Client: Which surface of this bacterial nitroreductase does the nanobody cover?

Consultant: A patch of helices and loops, where hydrophobic side chains and exposed backbone lie among charged residues. The structures are predictions, and computation alone decides whether a change strengthens, weakens or maintains binding.

Client: The target sequence is: MGSGKMDEVRATDFAKDEFKALPDLVKEELEKHRRLYLSDPAAAHMWDPIAIGTPGGPVTCLLLHHKGRKSGEWRNTALQYYRFNGDILIVASRGGTEEPPVWSLNLEANPECRIQVGANGSEATARVITGEERKPYWDFISTEQPAQAEYQARCQREIPIIALDLPEGVTL

The starting nanobody is: QVQLVESGGALVQPGGSLRLSCAASGFTVSDYAMRWYRQAPGKEREWVAGMSFYNGLTSYEDSVKGRFTISRDDARNTVYLQMNSLKPEDTAVYYCNVLIEGQYWGQGTQVTVSS

The predicted pose of the binder on its target:
């Protein structure tokens, strides 16, 4: 009766109550994708997160270049992104952990960043979506990626939605 | 050397069934997420099904849910796509895919669903 059906298992299930070794598995899979974005960005743009427990097939990902808030060194992170209301959006969910992702802390300290969408890149400025404006953005994102709603349910912090503003006249 | 070889494509009537195979070498299929894609004439290659390596999670494109099943045989290092209730819109070249340090694809196997 469901014996041939594999239940959806998401990265947050592993982060909340799972074995300690599973967070390392998720890190390894994310690192593989980040390296692919560096070596073959066109092939990395659509990425299937089933390897980290997220069903639904390939999703659009960007490579974010962000400046370390303590070191001042540039780092890069591959992230699923969304397009809504003319904005390119990333979500600082870190799978629903209470600690925010390091890249979001880096953007908070220095909003000037760079992004690659596939092989095409641009400077960008990070802007947190707050207040009454946030609700329609969240409704869109959680519909497009239901896992985000599950992540929000698992933590007390309000997960930030971050818009990546491009220079005038630039589109990605 | 990573290699993927698809087989089992054929001409079948609507409502028929096929099982595709993807024989892998150069890596162990149970260590990586494995995927099936398809490409119809004049269209972009599209994702069909995926299988996680560590928890058995499977996922399917909406139009094939309930009709297609991805599975694997670890002893044979082979991934399968069981396709039931086939429709003309399932006509495509089917590709097996794995991401290791890069994307790897097989040569594809042709499935044709026609009366």
């Amino acid at each position: 009766m469901g014996s041939g059906k594999m239940d959806e298992v998401r990265a947050t299930d592993f982060a909340k109550d799972e074995f300690k070794a599973l967070p390392d598995l998720v890190k390894e899979e994310l690192e593989k994708h980040r390296r692919l974005y560096l070596s073959d960005p066109a092939a990395a743009h659509m990425w299937d997160p089933i390897a980290i427990g997220t069903p639904g097939g390939p999703v659009t990902c960007l490579l974010l270049h962000h400046k370390g808030r303590k070191s001042g060194e540039w780092r890069n992170t591959a992230l699923q992104y969304y397009r809504f209301n003319g904005d390119i959006l990333i979500v600082a969910s870190r799978g629903g952990t209470e600690e925010p992702p390091v890249w979001s802390l880096n953007l908070e300290a220095n909003p000037e960043c760079r992004i690659q969408v596939g092989a095409n890149g641009s400077e960008a400025t990070a802007r947190v979506i707050t207040g009454e404006e946030r609700k329609p953005y969240w409704d869109f994102i959680s519909t497009e990626q239901p896992a985000q709603a599950e992540y929000q349910a698992r933590c007390q912090r309000e997960i930030p939605i971050i818009a990546l503003d491009l220079p005038e006249g630039v589109t990605l | 050397q990573v290699q993927l070889v698809e087989s089992g494509g054929a001409l079948v009537q609507p409502g028929g069934s096929l099982r595709l195979s993807c024989a892998a070498s150069g890596f162990t299929v149970s260590d990586y997420a494995m995927r099936w894609y398809r490409q119809a004439p004049g269209k972009e290659r599209e994702w069909v099904a995926g299988m996680s390596f560590y928890n058995g999670l499977t996922s399917y494109e909406d139009s094939v849910k309930g009709r297609f099943t991805i599975s694997r045989d670890d002893a044979r290092n082979t991934v399968y796509l069981q396709m039931n209730s086939l429709k003309p819109e399932d006509t495509a070249v089917y590709y097996c895919n794995v991401l290791i340090e890069g994307q790897y694809w097989g040569q594809g196997t042709q499935v044709t669903v026609s009366s």

Numbering runs sequentially along each chain, without an antibody scheme. The first mutant combines R35N in CDR1 with Y54R and L57R in CDR2. R35 forms a salt bridge with target D48, Y54 hydrogen-bonds to the target's A51–G53 backbone and touches F14 and L25, and L57 rests on target I50, G53 and P55.

Consultant: Predicted binding is much weaker, with no reliable pose. Putting charges against largely nonpolar surface while removing a salt bridge is probably costly.

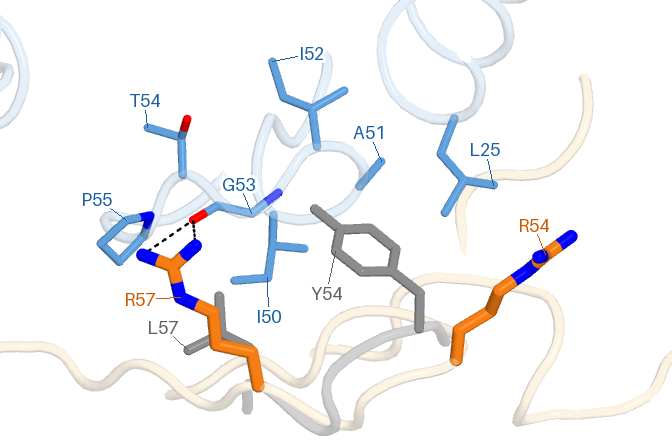
Y54R and L57R near target L25 and I50–P55, with old side chains gray, new ones orange and target residues blue. The close-ups each come from a single predicted structure, whose polar contacts are dashed; the discussion ignores those that don't recur across predictions.

Client: What about Y54R with A33P and L99H? A33 touches target A51, while L99, in CDR3, grazes target L36 and W47.

Consultant: This also underperforms badly in silico, and its placement is uncertain. The shared arginine is suspect, though proline could distort CDR1.

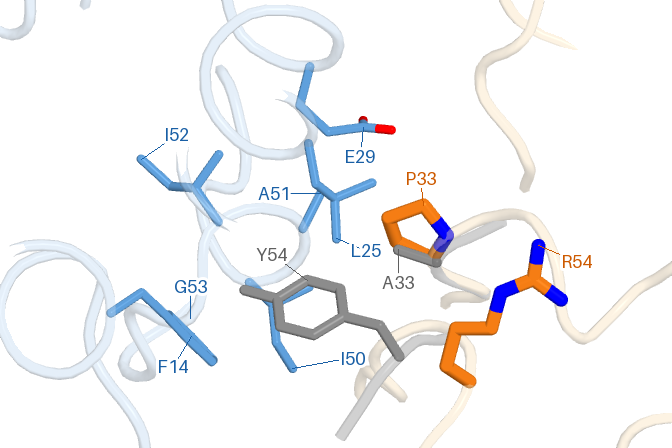
Y54R and A33P overlaid on the baseline pose, near target L25 and A51.

Client: And F53H with N55R? F53 lies against target L25 and E29, and N55 brushes target F14.

Consultant: The modelled interaction gets weaker. H53 hydrogen-bonds to target E29, but R55 finds no steady partner. Y54 loses target F14 and some backbone hydrogen bonds, which may outweigh the gain.

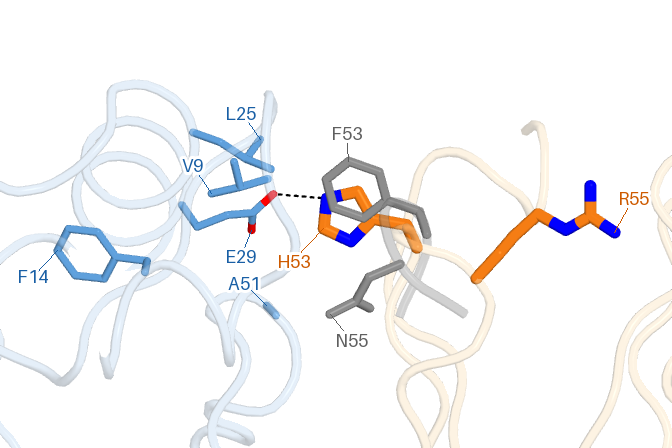
F53H and N55R near target F14, L25 and E29.

Client: Next come Y54I, N55G, E101D and Q103P. Besides the CDR2 contacts described, E101 grazes target L36, and Q103 grazes target L36 and A43.

Consultant: Predicted binding falls sharply, and no dependable pose emerges. Glycine and proline might disturb the loops, but no single substitution can be blamed.

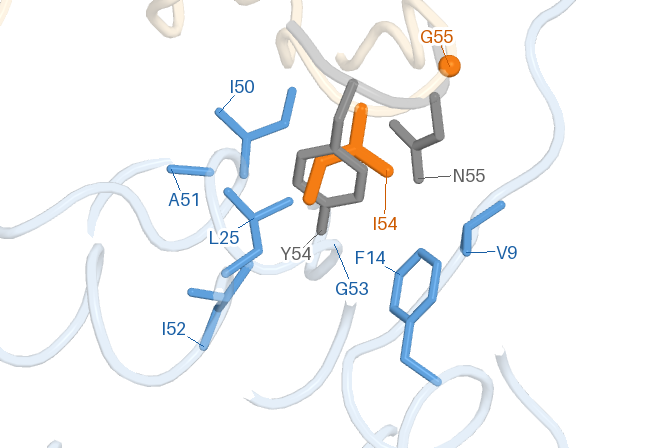
Y54I and N55G overlaid on the baseline pose, near target F14 and I52.

Client: How about F53Y, Y54N and S59Y? Alongside the two aromatics, this replaces a serine that touches target P55 and hydrogen-bonds to the G56 backbone.

Consultant: The mutant heavily underperforms in silico, without a trustworthy pose. Asparagine may be too polar for its site, or tyrosine too bulky at 59.

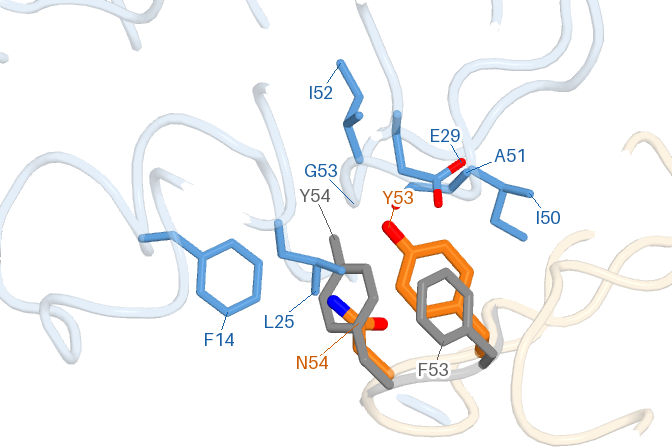
Y54N and F53Y overlaid on the baseline pose, near target L25, E29 and I52.

Client: Suppose Y54I comes with I100L and Q103Y. Y54 holds the target backbone, I100 skims target K32, and Q103 only brushes its helices.

Consultant: Predicted binding is much stronger, so this becomes the baseline. I54 nestles against target I52, while Y103 covers target L36 and A43 and hydrogen-bonds to the M46 backbone. L100 remains peripheral, but L99 gains packing and a backbone hydrogen bond with target K32. R35 loses its salt bridge. Since Y54I also appeared in a much weaker mutant, firmer CDR3 anchoring is a plausible explanation.

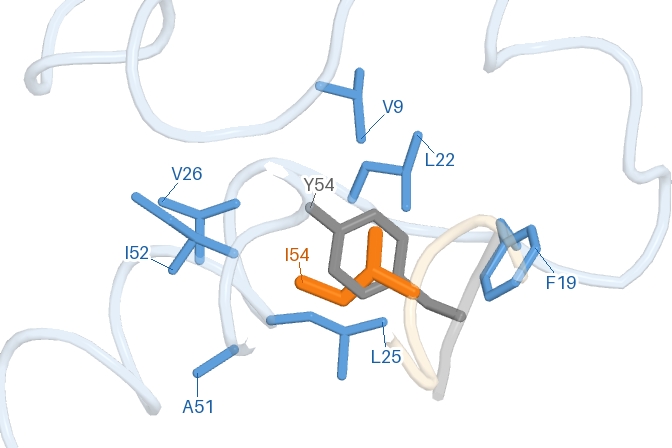
Y54I near target L25, V26 and I52, with the old binder overlaid on the new pose.

Client: From there, take Y32H, G50P, F53V and L57S. Y32 grazes target K32, G50 grazes target I50, F53 meets target L25 and E29, and L57 covers target I50 and G53–P55.

Consultant: The modelled interaction gets far weaker, and the binder shifts. H32 hydrogen-bonds to target K32, but S57 has no stable contact, and both W47 and S59 lose target G56. That edge of the interface seems to loosen.

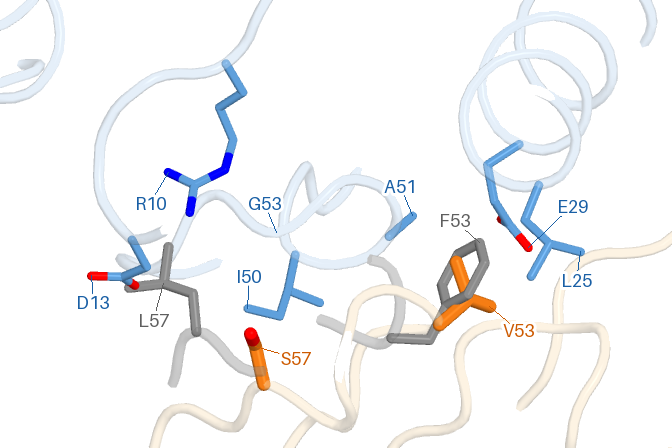
F53V and L57S near target L25, E29, I50 and G53.

Client: What of S52I and L100E? S52 hydrogen-bonds to the target's I50 backbone, and L100 is just within reach of target K32.

Consultant: They underperform by a wide margin in silico. I52 touches target I50 and A51 but cannot supply serine's hydroxyl, and its bulk may drive the accompanying shift in pose. E100 barely engages the lysine, and R35's restored salt bridge does not compensate.

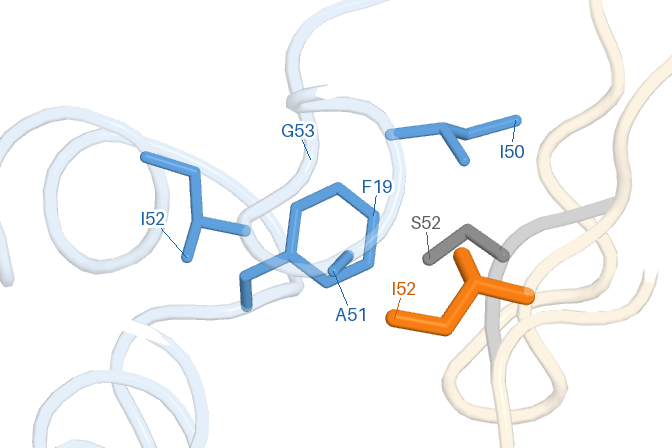
S52I near target I50, A51 and I52.

Client: And N55S, L99R and Y103S? In this baseline N55 touches target V9, L99 holds target K32, and Y103 spans target L36, A43 and M46.

Consultant: Predicted binding is far weaker, with no credible pose. Arginine may repel the target lysine, and serine cannot cover what the ring did.

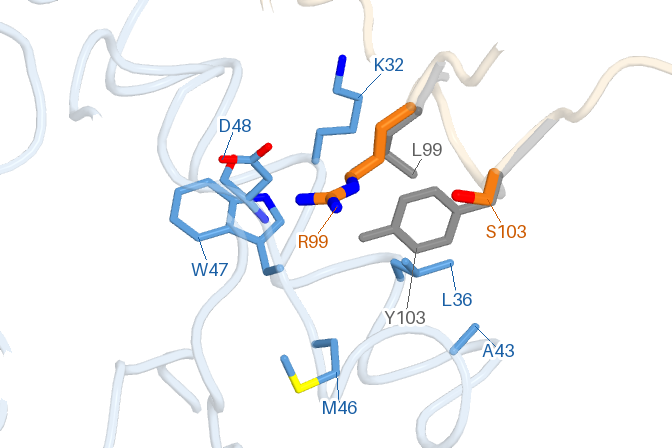
L99R and Y103S overlaid on the baseline pose, near target K32, L36 and A43.

Client: Consider F53P, N55G and Y103L, replacing residues that touch target L25 and E29, V9, and L36 through M46, respectively.

Consultant: The modelled interaction weakens greatly. P53 meets target A51 instead, G55 has no steady partner, and L103 keeps only target A43. I54 and L99 also lose packing, suggesting both loops sit less snugly.

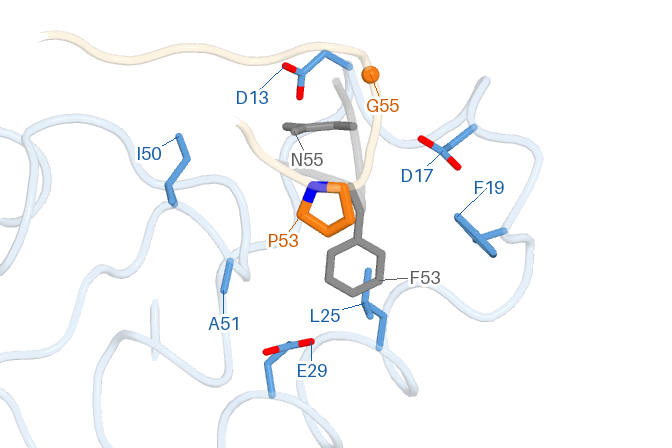
N55G and F53P near target L25, E29 and A51.

Client: What happens with Y32F, R35S, L99K and L100G? R35 rests on target D48, L99 presses on target K32, and the other two skim that lysine.

Consultant: This mutant falls far below the baseline in silico, and the pose moves. S35 scarcely reaches the target and K99 disengages, again consistent with a positive charge being unwelcome beside target K32.

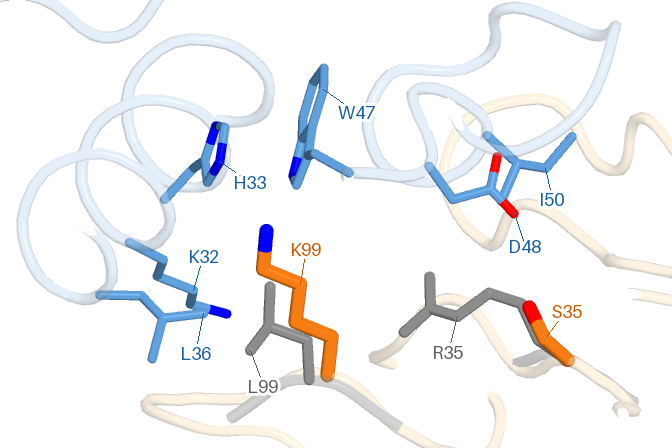
L99K and R35S near target K32, L36 and D48.

Client: Then F53L, L57I and L99M? The old residues cover target L25 and E29, the I50–P55 loop, and K32.

Consultant: Predicted binding is essentially unchanged, and the baseline stays. L53 keeps target L25, I57 keeps target G53, and M99 reaches target K32, H33 and L36. R35's salt bridge returns. These hydrophobic swaps appear tolerated, perhaps because gains offset losses.

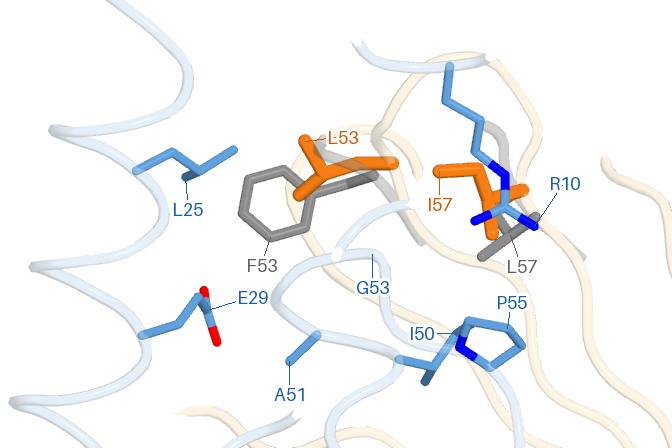
L57I and F53L near target L25, E29 and G53.

Client: How do M51A, L99R and L100F fare? M51 grazes target I50, while both leucines face target K32, L99 more closely.

Consultant: The modelled interaction is much weaker, and no pose is convincing. Arginine at 99 is again suspect, although shrinking M51 could unsettle CDR2.

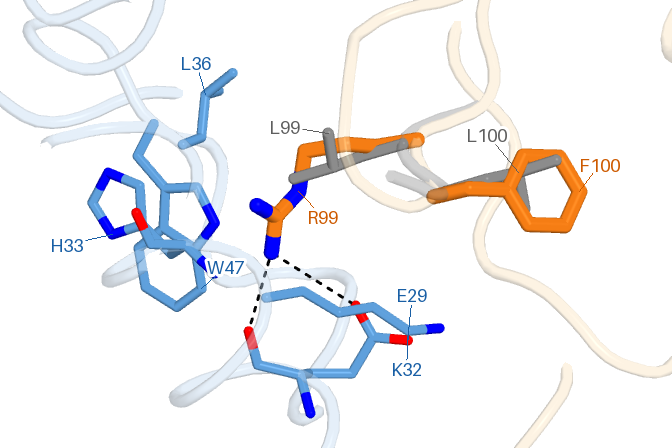
L99R and L100F near target K32, H33 and L36.

Client: What about A33S with F53H? A33 sits on target I50 and A51, and F53 on target L25 and E29.

Consultant: The pair outperforms the baseline in silico and replaces it. S33 hydrogen-bonds to the target's I50 backbone, H53 hydrogen-bonds to target E29, and R35 regains its salt bridge. These polar pairings probably help, though histidine's earlier showing suggests its value depends on its neighbors.

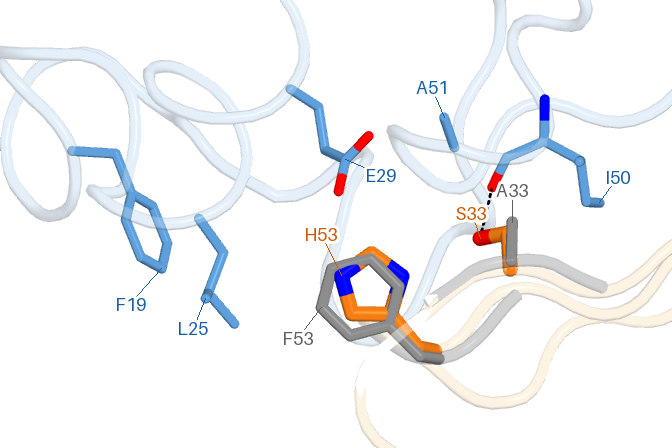
F53H and A33S near target E29, I50 and A51.

Client: Now Y32N, N55R, L57V and T58N. Y32 skims target K32, N55 here hydrogen-bonds to the target's G53 backbone, L57 touches target I50, T54 and P55, and T58 has no steady contact.

Consultant: Predicted binding is stronger again, making this the baseline. N32 hydrogen-bonds to target K32. R55 lies along target V9 and G53 and hydrogen-bonds to the I52 backbone, despite the like charge of target R154 nearby. V57 covers target I50, G53 and P55, while N58 stays free. The gains apparently outweigh losing S33's hydrogen bond and R35's salt bridge. R55 found no partner beside Y54, so context may matter here too.

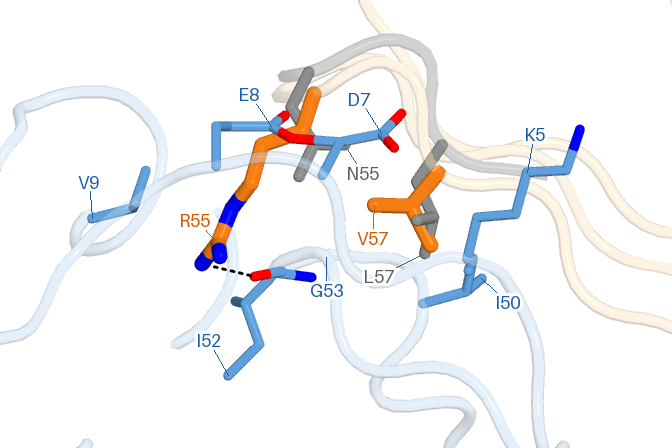
N55R and L57V near target V9, I50, I52 and G53.

Client: And R35N, M51F, V57Q and Y103V? R35 touches target D48, M51 grazes target I50, V57 covers the I50–P55 loop, and Y103 spans target L36, A43 and M46.

Consultant: The modelled interaction gets considerably weaker. N35, F51 and Q57 only brush the target, and V103 retains just target L36. Reduced packing at several sites is the likely cause.

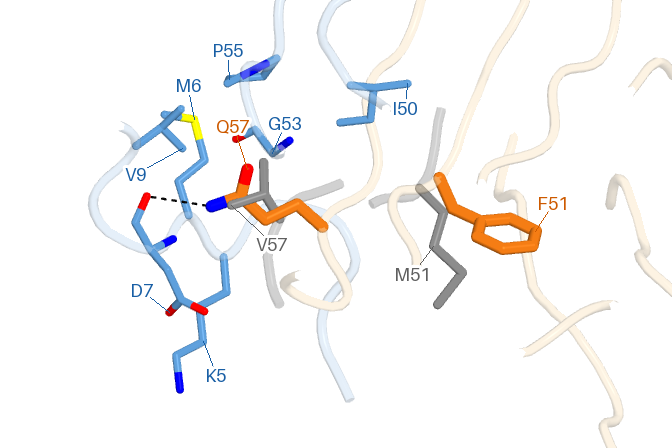
V57Q and M51F near target I50, G53 and P55.

Client: What about R55G, N58T and Y103Q? R55 holds target V9, I52 and G53, N58 is unengaged, and Y103 has those same contacts.

Consultant: That underperforms in silico. G55 loses its hold, T58 barely reaches the target, and Q103 hydrogen-bonds to the target's A43 backbone without the ring's packing. Losing two large contacting side chains probably explains it, even though R35's salt bridge returns.

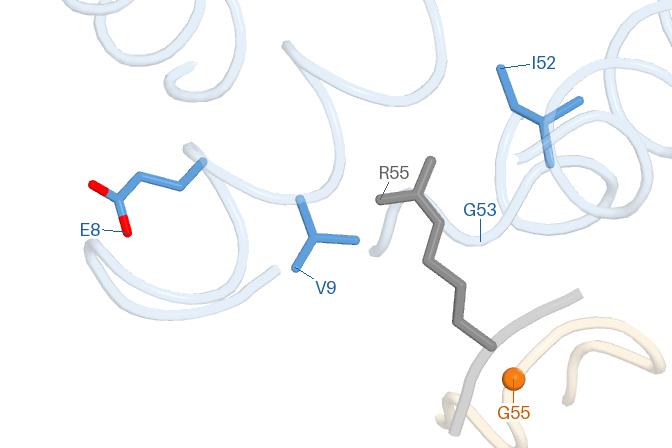
R55G near target V9, I52 and G53.

Client: And S33G with I54V? S33 rests on target I50 and A51, and I54 now fits against target L25, V26 and I52.

Consultant: Predicted binding is weaker. G33 has no lasting contact, and V54 touches target L22 and I52 but leaves L25 and V26. The smaller residues presumably fill the interface less well.

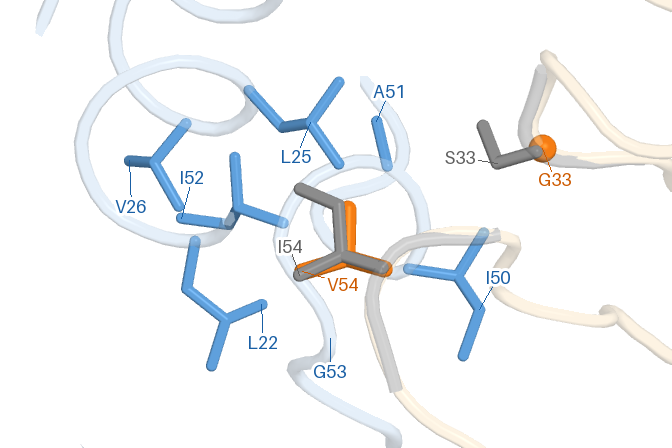
I54V and S33G near target L25, V26 and I50–I52.

Client: Which design comes out best?

Consultant: The one carrying Y32N, A33S, F53H, Y54I, N55R, L57V, T58N, I100L and Q103Y. Its predicted binding is much stronger than the start's, with a confidently modelled interface.

Its sequence is: QVQLVESGGALVQPGGSLRLSCAASGFTVSDNSMRWYRQAPGKEREWVAGMSHIRGVNSYEDSVKGRFTISRDDARNTVYLQMNSLKPEDTAVYYCNVLLEGYYWGQGTQVTVSS

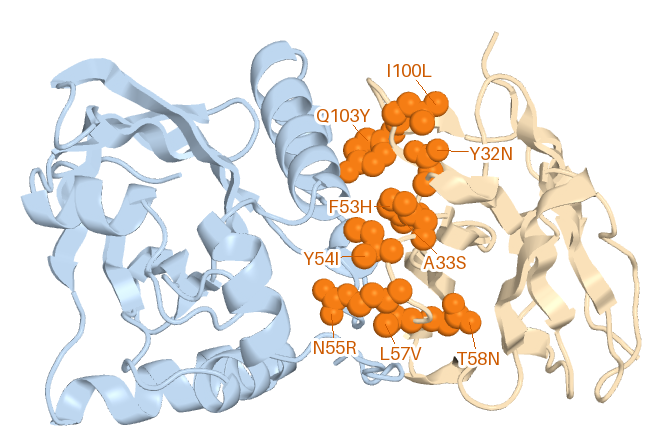
The final complex, with the target pale blue, the binder pale orange and side chains that differ from the start as orange spheres.

Client: So what does this target want from a binder?

Consultant: Substitutions came in groups, so individual preferences are inferences. The predictions favor CDR2 gripping the target's I50–G56 loop, with serines at 52 and 59 for backbone hydrogen bonds, isoleucine at 54 and an aliphatic residue at 57. In that setting, H53 suits target E29 and R55 reaches the loop's backbone. Framework W47 covers target G56–P58.

In CDR1, they favor asparagine at 32 for target K32, a small side chain at 33, and R35 against target D48, though the salt bridge itself does not track the outcomes. In CDR3, they favor leucine or methionine at 99 and tyrosine at 103 over target L36 and A43.

They argue against positive charge at 99, arginine or asparagine at 54, polar residues at 57, bulk at 52 or 59, glycine at 33 or 55, and giving up the ring at 103.